Engineer: The target is a putative NAD(P)H nitroreductase from Gammaproteobacteria, possibly a single domain of it, and the binder is a 70-residue minibinder.

Target sequence: MDALTAIHTRRSLPRLALPVPSAAQLAGLFEAAACAPDHRLLRPWRYLVISGDGLAQLGAVFVDAIAQQDPVRAAAEGERFRQMPQRAPMIIVAILSIEDHPGVPEWEQWLSLGASVQNLLLALHAQGFAGMWRTGDMATNTHVCSALGLAAHERIGGLIYVGSAVADKAAPAAPKSVWSQWPAL

Starting binder: SNIVFHQVRYDKGGTFEMTWRSALGNTVTVTAPLPRRDQNEEERARIGAENVRAVEEKPRELERLDRESQ

Predicted starting complex, target first:
């Protein structure tokens, strides 16, 4: 698949099933993720891949996280959060490992993670899989971060749900232009 | 198989490391080179093929370690 076709045809699909990328296909995805533009080639990111029984374990972590912060929410929504990781057969956790570097501010490191994840999503699409980059409360929750083994200088940049598409999704409307000339006429 | 997770890390020396972990806590790890920009298409394809071979058997190797530890 050529690059423009991949960019124009990739969709974030919420309904994901087996099969998942093989170990060999995952290696190719993470090679693609490494090609992202990255100031000083810090590569200030790492990934976790969660599948099989790990998805249920993550669901239990989500329930524990909610119960610690808001027992009323845990009583009302706990089962929804327990089931959330099982919406896909695989989750890739994108982690920023922030480096204290005099020439590369943290916000540039966040941008490089975004580029790395986008390369991963395009490669995933080119392999015939689909994914959805999610964030939300669980991505910033300190209990979730601790349970996943994040260090103090690390942040979750996304929970990427991965699998095979269950159904097609309609192409979005053409975007409006978001550029202007400088200097202004 | 009972692979519960694996991790991917990148280092500044131009490699990446993949680690698989089983429910029993056994692990297997591959450290593999990333393609460099000064390599031609043939060299990058060769490295990619070597990386595929290096990772293909790791789930089976981990299963064997789990059996041996029980």

What does the site look like?

Analyst: It combines a helical face, including A23, A24, A27, F30, E31 and A34, with a strand running from W45 to I50 and some nearby loops. The binder's first strand pairs with that target strand, while its second strand and helix lie against the helical face. Every structure here is predicted, and every effect on binding is computed from those structures rather than measured.

Engineer: What happens to binding when the binder carries Y10Q in its first strand and K12M in the following loop?

Analyst: It probably deteriorates sharply. In the starting design, Y10 hydrogen-bonds to the target's F30 backbone and lies against F30, A34, R43, W45 and Y47, while K12 forms a salt bridge with target E99. The candidate cannot be placed reliably, so its contacts are unknown. Losing the ring, the charge or both could be responsible.

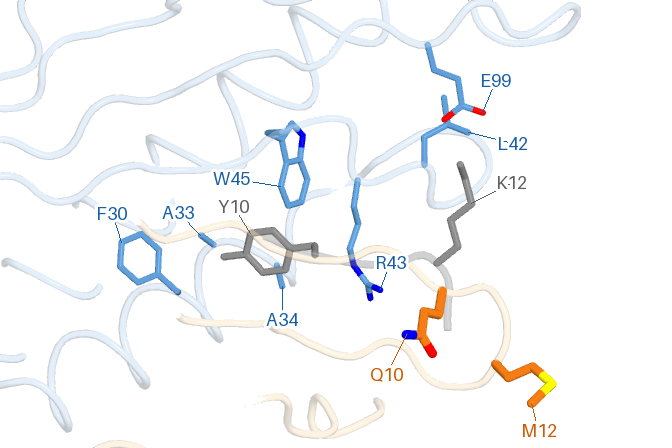
Y10Q and K12M laid onto the earlier pose near target F30, W45 and E99, with old side chains gray, new ones orange and target residues blue. Here and below, any dashes link polar atoms that lie close in one sampled model; the discussion ignores those that don't recur across predictions.

Engineer: What is the expected affinity change for N51Y with V55L, both in the binder's helix?

Analyst: A large decrease. N51 hydrogen-bonds to target E31, and V55 rests on target A23 and A27. The larger side chains may crowd this face, but there is no trustworthy pose to confirm that.

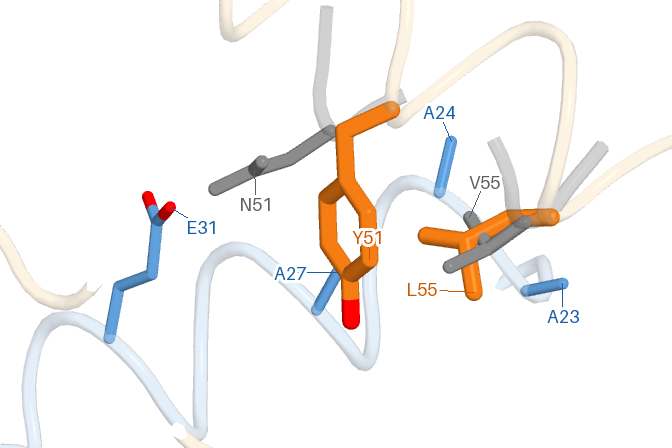
N51Y and V55L beside target A23, A24, A27 and E31.

Engineer: In which direction do V8L in the first strand and E56L in the helix push binding?

Analyst: Steeply downward, by prediction. V8 sits against target F30 and pairs backbones with Y47, whereas E56 only grazes target A24. Leucine favors strands less than valine and might disturb that pairing, though the candidate has no dependable pose and either replacement could be at fault.

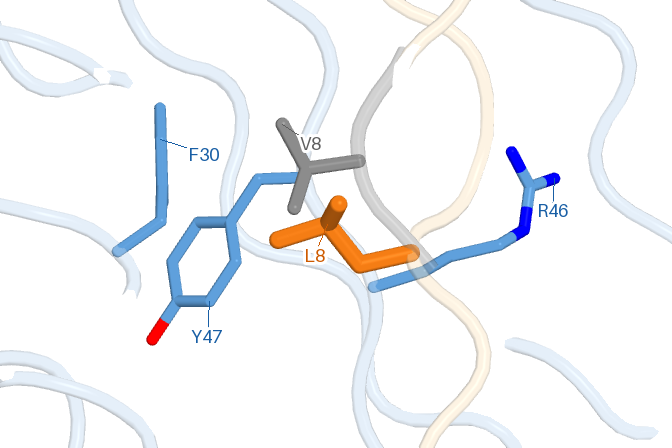
V8L laid onto the earlier pose, with target F30, R46 and Y47.

Engineer: What happens with V55F alone in the helix?

Analyst: Binding probably stays level, so the starting design remains the running best. Valine touches target A23 and A27, while phenylalanine keeps only A27. Binder M18 shifts from target A27 to F30, and binder R9 comes near the like-charged target R46. The ring seems to be accommodated without net benefit.

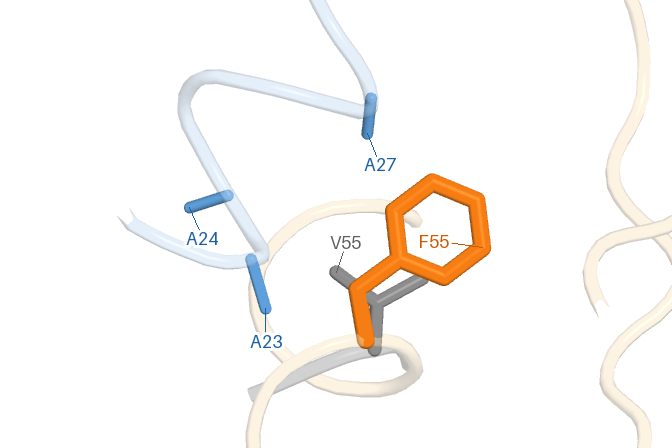
V55F with target A23, A24 and A27.

Engineer: What affinity change is expected for P59E, further along the helix?

Analyst: An increase, making this candidate the running best. Proline has no steady target contact, but glutamate rests against target A23, and binder F16 picks up target A27. Proline lacks the backbone hydrogen that helices use for bonding, so removing it may help as much as the new packing does.

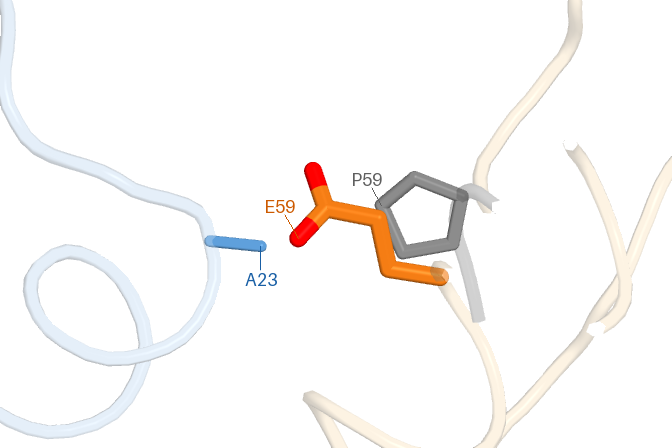
P59E beside target A23.

Engineer: Which way do H6I in the first strand and G48R in the helix push binding?

Analyst: Strongly upward in the prediction, and both are carried forward. Isoleucine keeps histidine's backbone hydrogen bond and packing with target V49, though not its contact with L26. Arginine, like glycine, only brushes target E31. Binder V8 gains packing on target Y47, and binder Q7 leaves target L48. Isoleucine suits strands and arginine suits helices better than glycine does, so either may steady the binder.

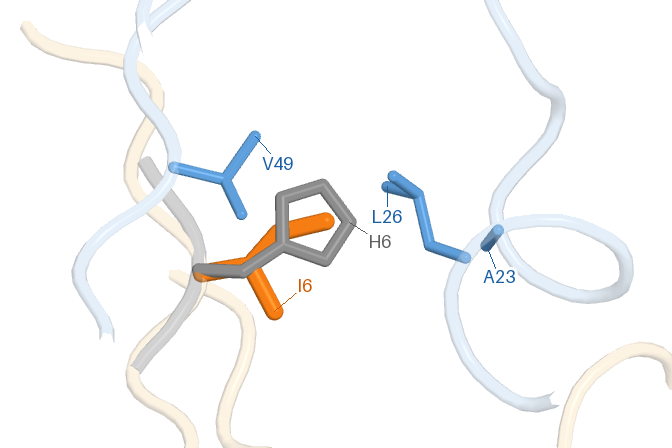
H6I with target A23, L26 and V49.

Engineer: What happens when that helix position changes again, with R48N?

Analyst: Binding probably deteriorates. Both residues hardly reach target E31, so direct contacts do not explain it. Arginine may offer a longer-range attraction to the glutamate, or simply a more stable helix.

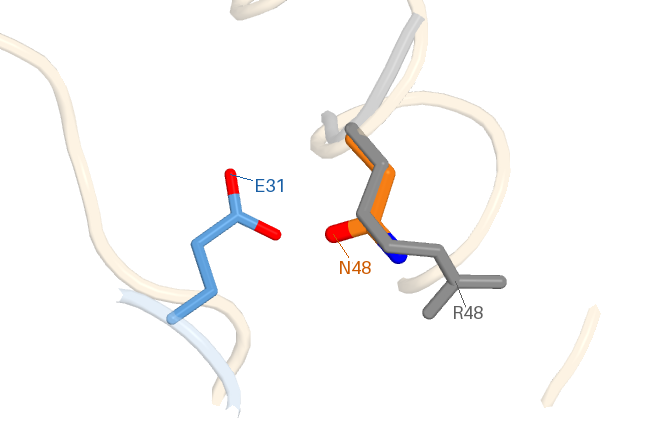
R48N near target E31.

Engineer: What is the expected affinity change for I6F with F16Y, in the first and second strands?

Analyst: A decrease. F6 keeps the contacts with target V49 and adds A23, while Y16 gains a hydrogen bond to target E31 but leaves A27. Elsewhere, binder V4 loses its backbone bond to target S51, and binder V8 and V55 lose packing on target Y47 and A24, respectively. The added bulk may nudge the binder out of position.

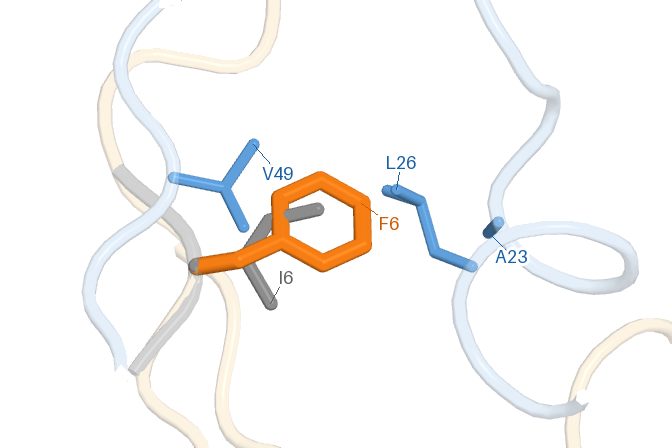
I6F with target A23, L26 and V49.

Engineer: In which direction does V4S, early in the first strand, push binding?

Analyst: Nowhere much; it is predicted to stay put, and V4 is retained. Serine makes the same backbone hydrogen bond to target S51, and binder F5 gains contact with target G54. A bond between backbones needs no particular side chain, which may explain the tolerance.

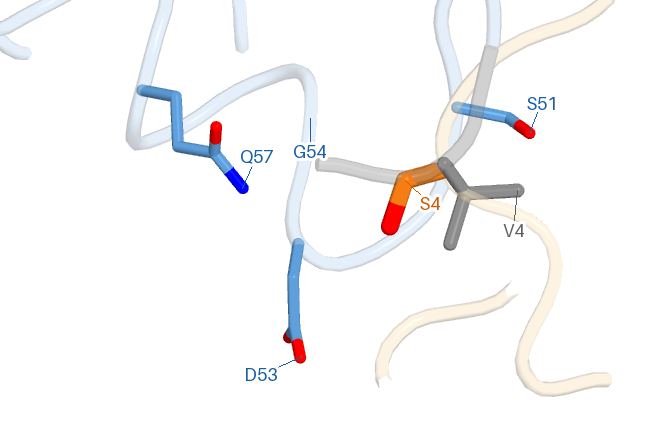
V4S with target S51, D53, G54 and Q57.

Engineer: What happens when the first strand carries Y10V alone?

Analyst: Binding probably deteriorates a great deal. Valine still touches target A34 and R43, but loses the hydrogen bond to F30 and the packing on F30, W45 and Y47. Binder V8, F16 and M18 also lose contacts. Gains elsewhere, including a salt bridge from binder R48 to target E31, do not compensate. This spot appears to need tyrosine's reach, ring and hydroxyl, in some combination.

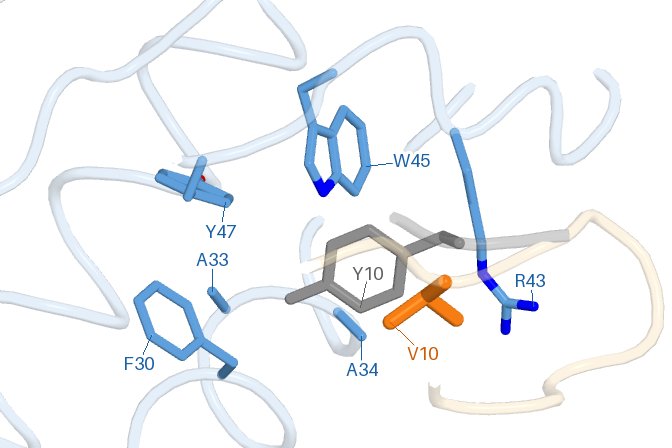
Y10V among target F30, A34, R43, W45 and Y47.

Engineer: What affinity change is expected for R48Y with V52P, both in the helix?

Analyst: A decrease. Tyrosine lies against target E31, which arginine only skims, but proline gives up most of valine's contact with target A24, and binder V55 loses A24 too. Proline may distort the helix, and the loss of arginine may also count.

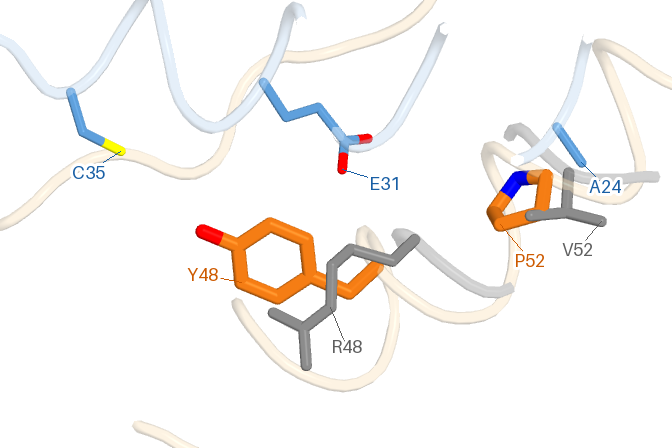
R48Y and V52P with target A24, E31 and C35.

Engineer: Which way does binding move with V8I in the first strand and A23K in a binder loop?

Analyst: It holds about steady in the prediction, so neither is kept. Isoleucine preserves valine's packing on target F30 and Y47 and its backbone pairing, plausibly because both branch close to the backbone. Lysine forms a salt bridge with target D53, which alanine scarcely reaches, yet the pair brings no overall gain.

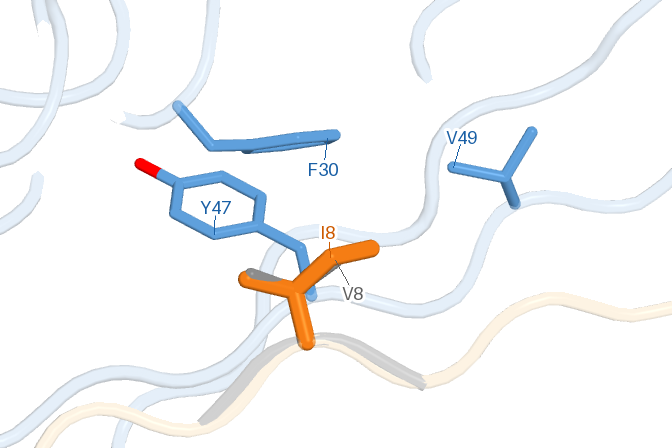
V8I with target F30, Y47 and V49.

Engineer: What happens to binding with N51H in the helix?

Analyst: It probably deteriorates. Histidine keeps asparagine's hydrogen bond to target E31 and adds packing there, while binder Q7 regains target L48. The contacts do not account for the decline.

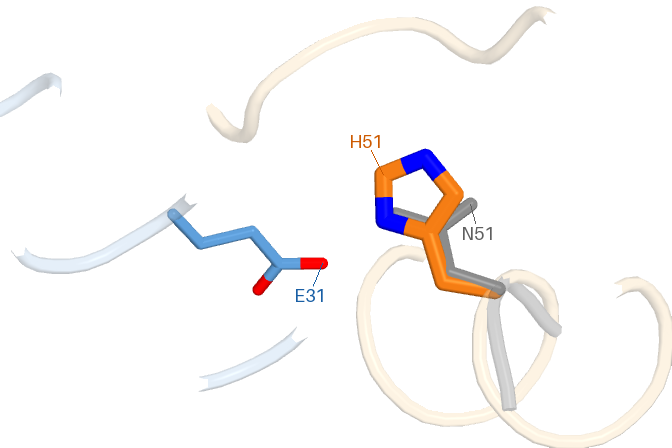
N51H beside target E31.

Engineer: What is the expected affinity change for Y10L with K12Q, in the first strand and the loop after it?

Analyst: A large decrease. Of tyrosine's target contacts, leucine keeps only A34 and W45, and binder F16 loses target E31. Glutamine trades lysine's salt bridge with target E99 for hydrogen bonds to E99 and the L42 backbone. Given Y10V, the missing tyrosine is the likelier cause, although K12Q may contribute.

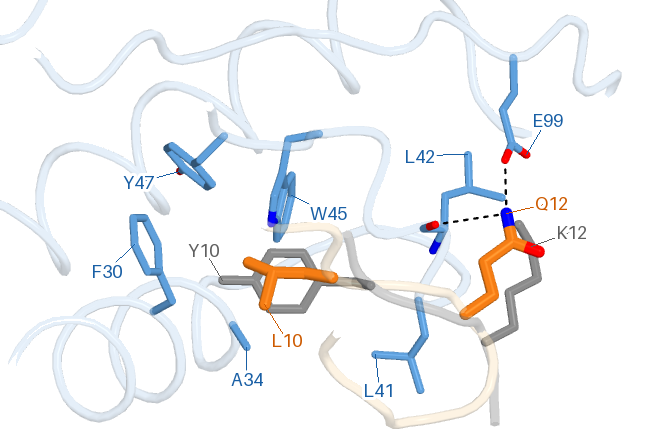
Y10L and K12Q with target F30, A34, L42, W45 and E99.

Engineer: In which direction do the loop replacements N2T and P35K push binding?

Analyst: Far downward, as modelled. Position 2 has no steady target contact with either residue. P35 rests on target E31, whereas lysine only grazes E31 and C35. Proline's rigidity may hold that loop in shape, but its effect is not separated from that of N2T.

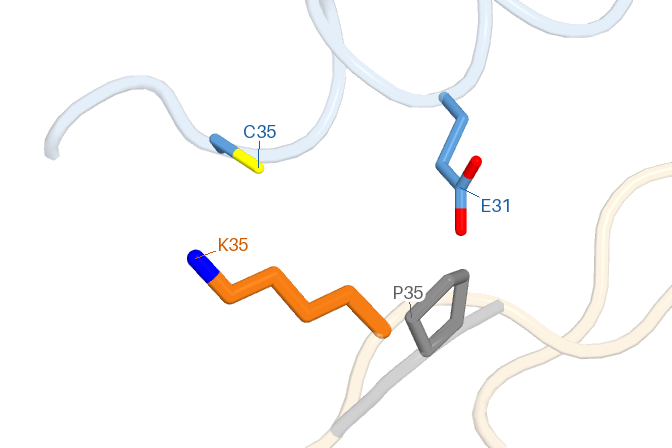
P35K near target E31 and C35.

Engineer: What happens when the binder carries W20L in its second strand and A32L in its third?

Analyst: Binding probably improves, and this candidate becomes the running best. L20 keeps tryptophan's contact with target A23, and L32 just reaches target A27, where alanine has no steady contact. Binder F5 and I6 gain packing on target G54 and A23, respectively. Redistributing hydrophobic bulk may let the sheet settle closer, though neither replacement can be credited alone.

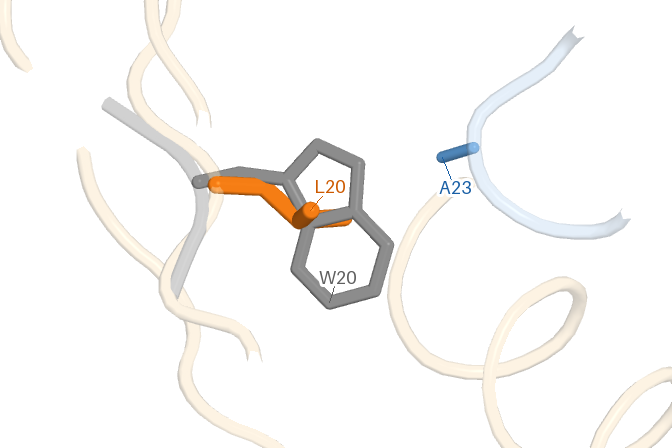
W20L beside target A23.

Engineer: What affinity change is expected for I3S, in the opening loop, with V55I in the helix?

Analyst: A decrease. Serine loses the backbone hydrogen bond that I3 makes with target S51. I55 touches target A23 and A24 as valine does, but binder I6 and L20 come off A23 and binder E56 comes off A24. Binder F16 and V52 gain target F30 and A24, respectively. Crowding at the alanines or a looser opening loop could outweigh those gains.

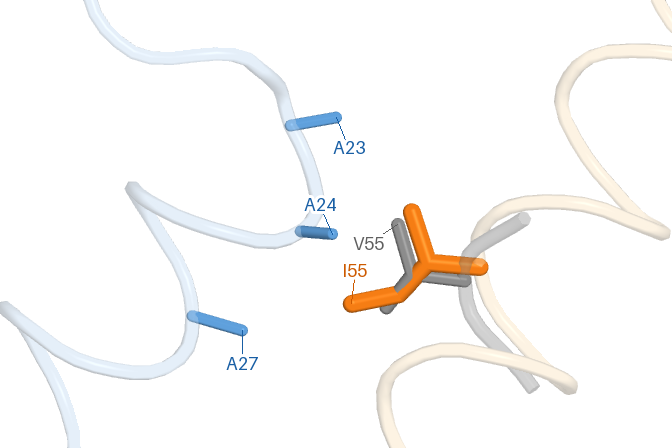
V55I with target A23, A24 and A27.

Engineer: Which way does the loop replacement K12R push binding?

Analyst: Neither way to speak of, by prediction, so lysine stays. Both residues form a salt bridge with target E99, suggesting that either positive side chain serves.

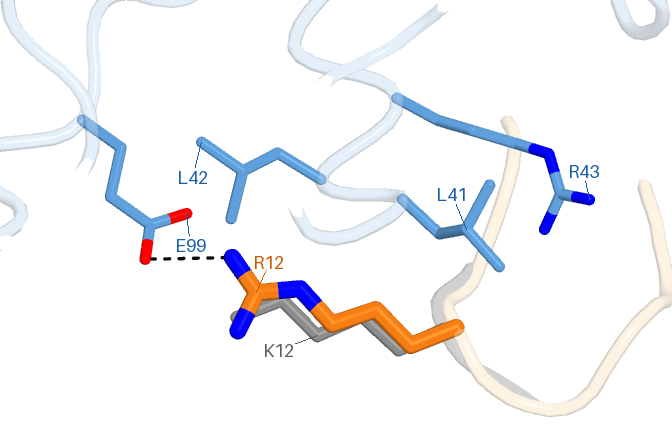
K12R with target L41, L42, R43 and E99.

Engineer: Which design comes out best overall?

Analyst: The one carrying H6I, W20L, A32L, G48R and P59E. It is predicted to bind far better than the start, with a confidently modelled interface.

Its sequence: SNIVFIQVRYDKGGTFEMTLRSALGNTVTVTLPLPRRDQNEEERARIRAENVRAVEEKERELERLDRESQ

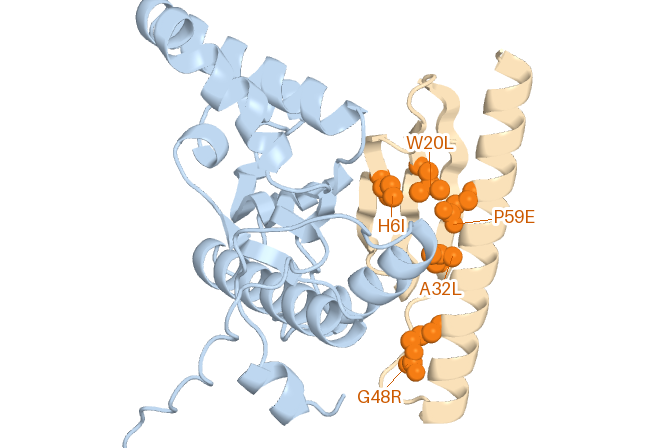
The whole final complex, with the target pale blue, the binder pale orange and side chains that differ from the start as orange spheres.

Engineer: What does this target want from a binder?

Analyst: The predictions favor a strand that pairs with the target's backbone, with binder positions 4, 6 and 8 meeting target S51, V49 and Y47. Position 4 accepts valine or serine, while branched hydrophobic residues fit the other two: isoleucine at 6, and valine or isoleucine at 8. The clearest preference is tyrosine at 10, reaching among target F30, W45 and Y47. Beside it, lysine or arginine at 12 pairs with target E99.

Over the target's A23, A24 and A27, they favor a mostly hydrophobic surface from binder F16, M18, L20 and V55, with L32 nearby and glutamate rather than proline at 59. Near target E31, they prefer asparagine to histidine at 51 and arginine to asparagine at 48, and possibly proline in the loop at 35.

They argue against shrinking Y10 and, less directly, against proline in the helix. Extra bulk at 51 or 55 brings no predicted benefit, and a new hydrogen bond or salt bridge is no guarantee of a gain, particularly when existing packing or strand pairing is lost.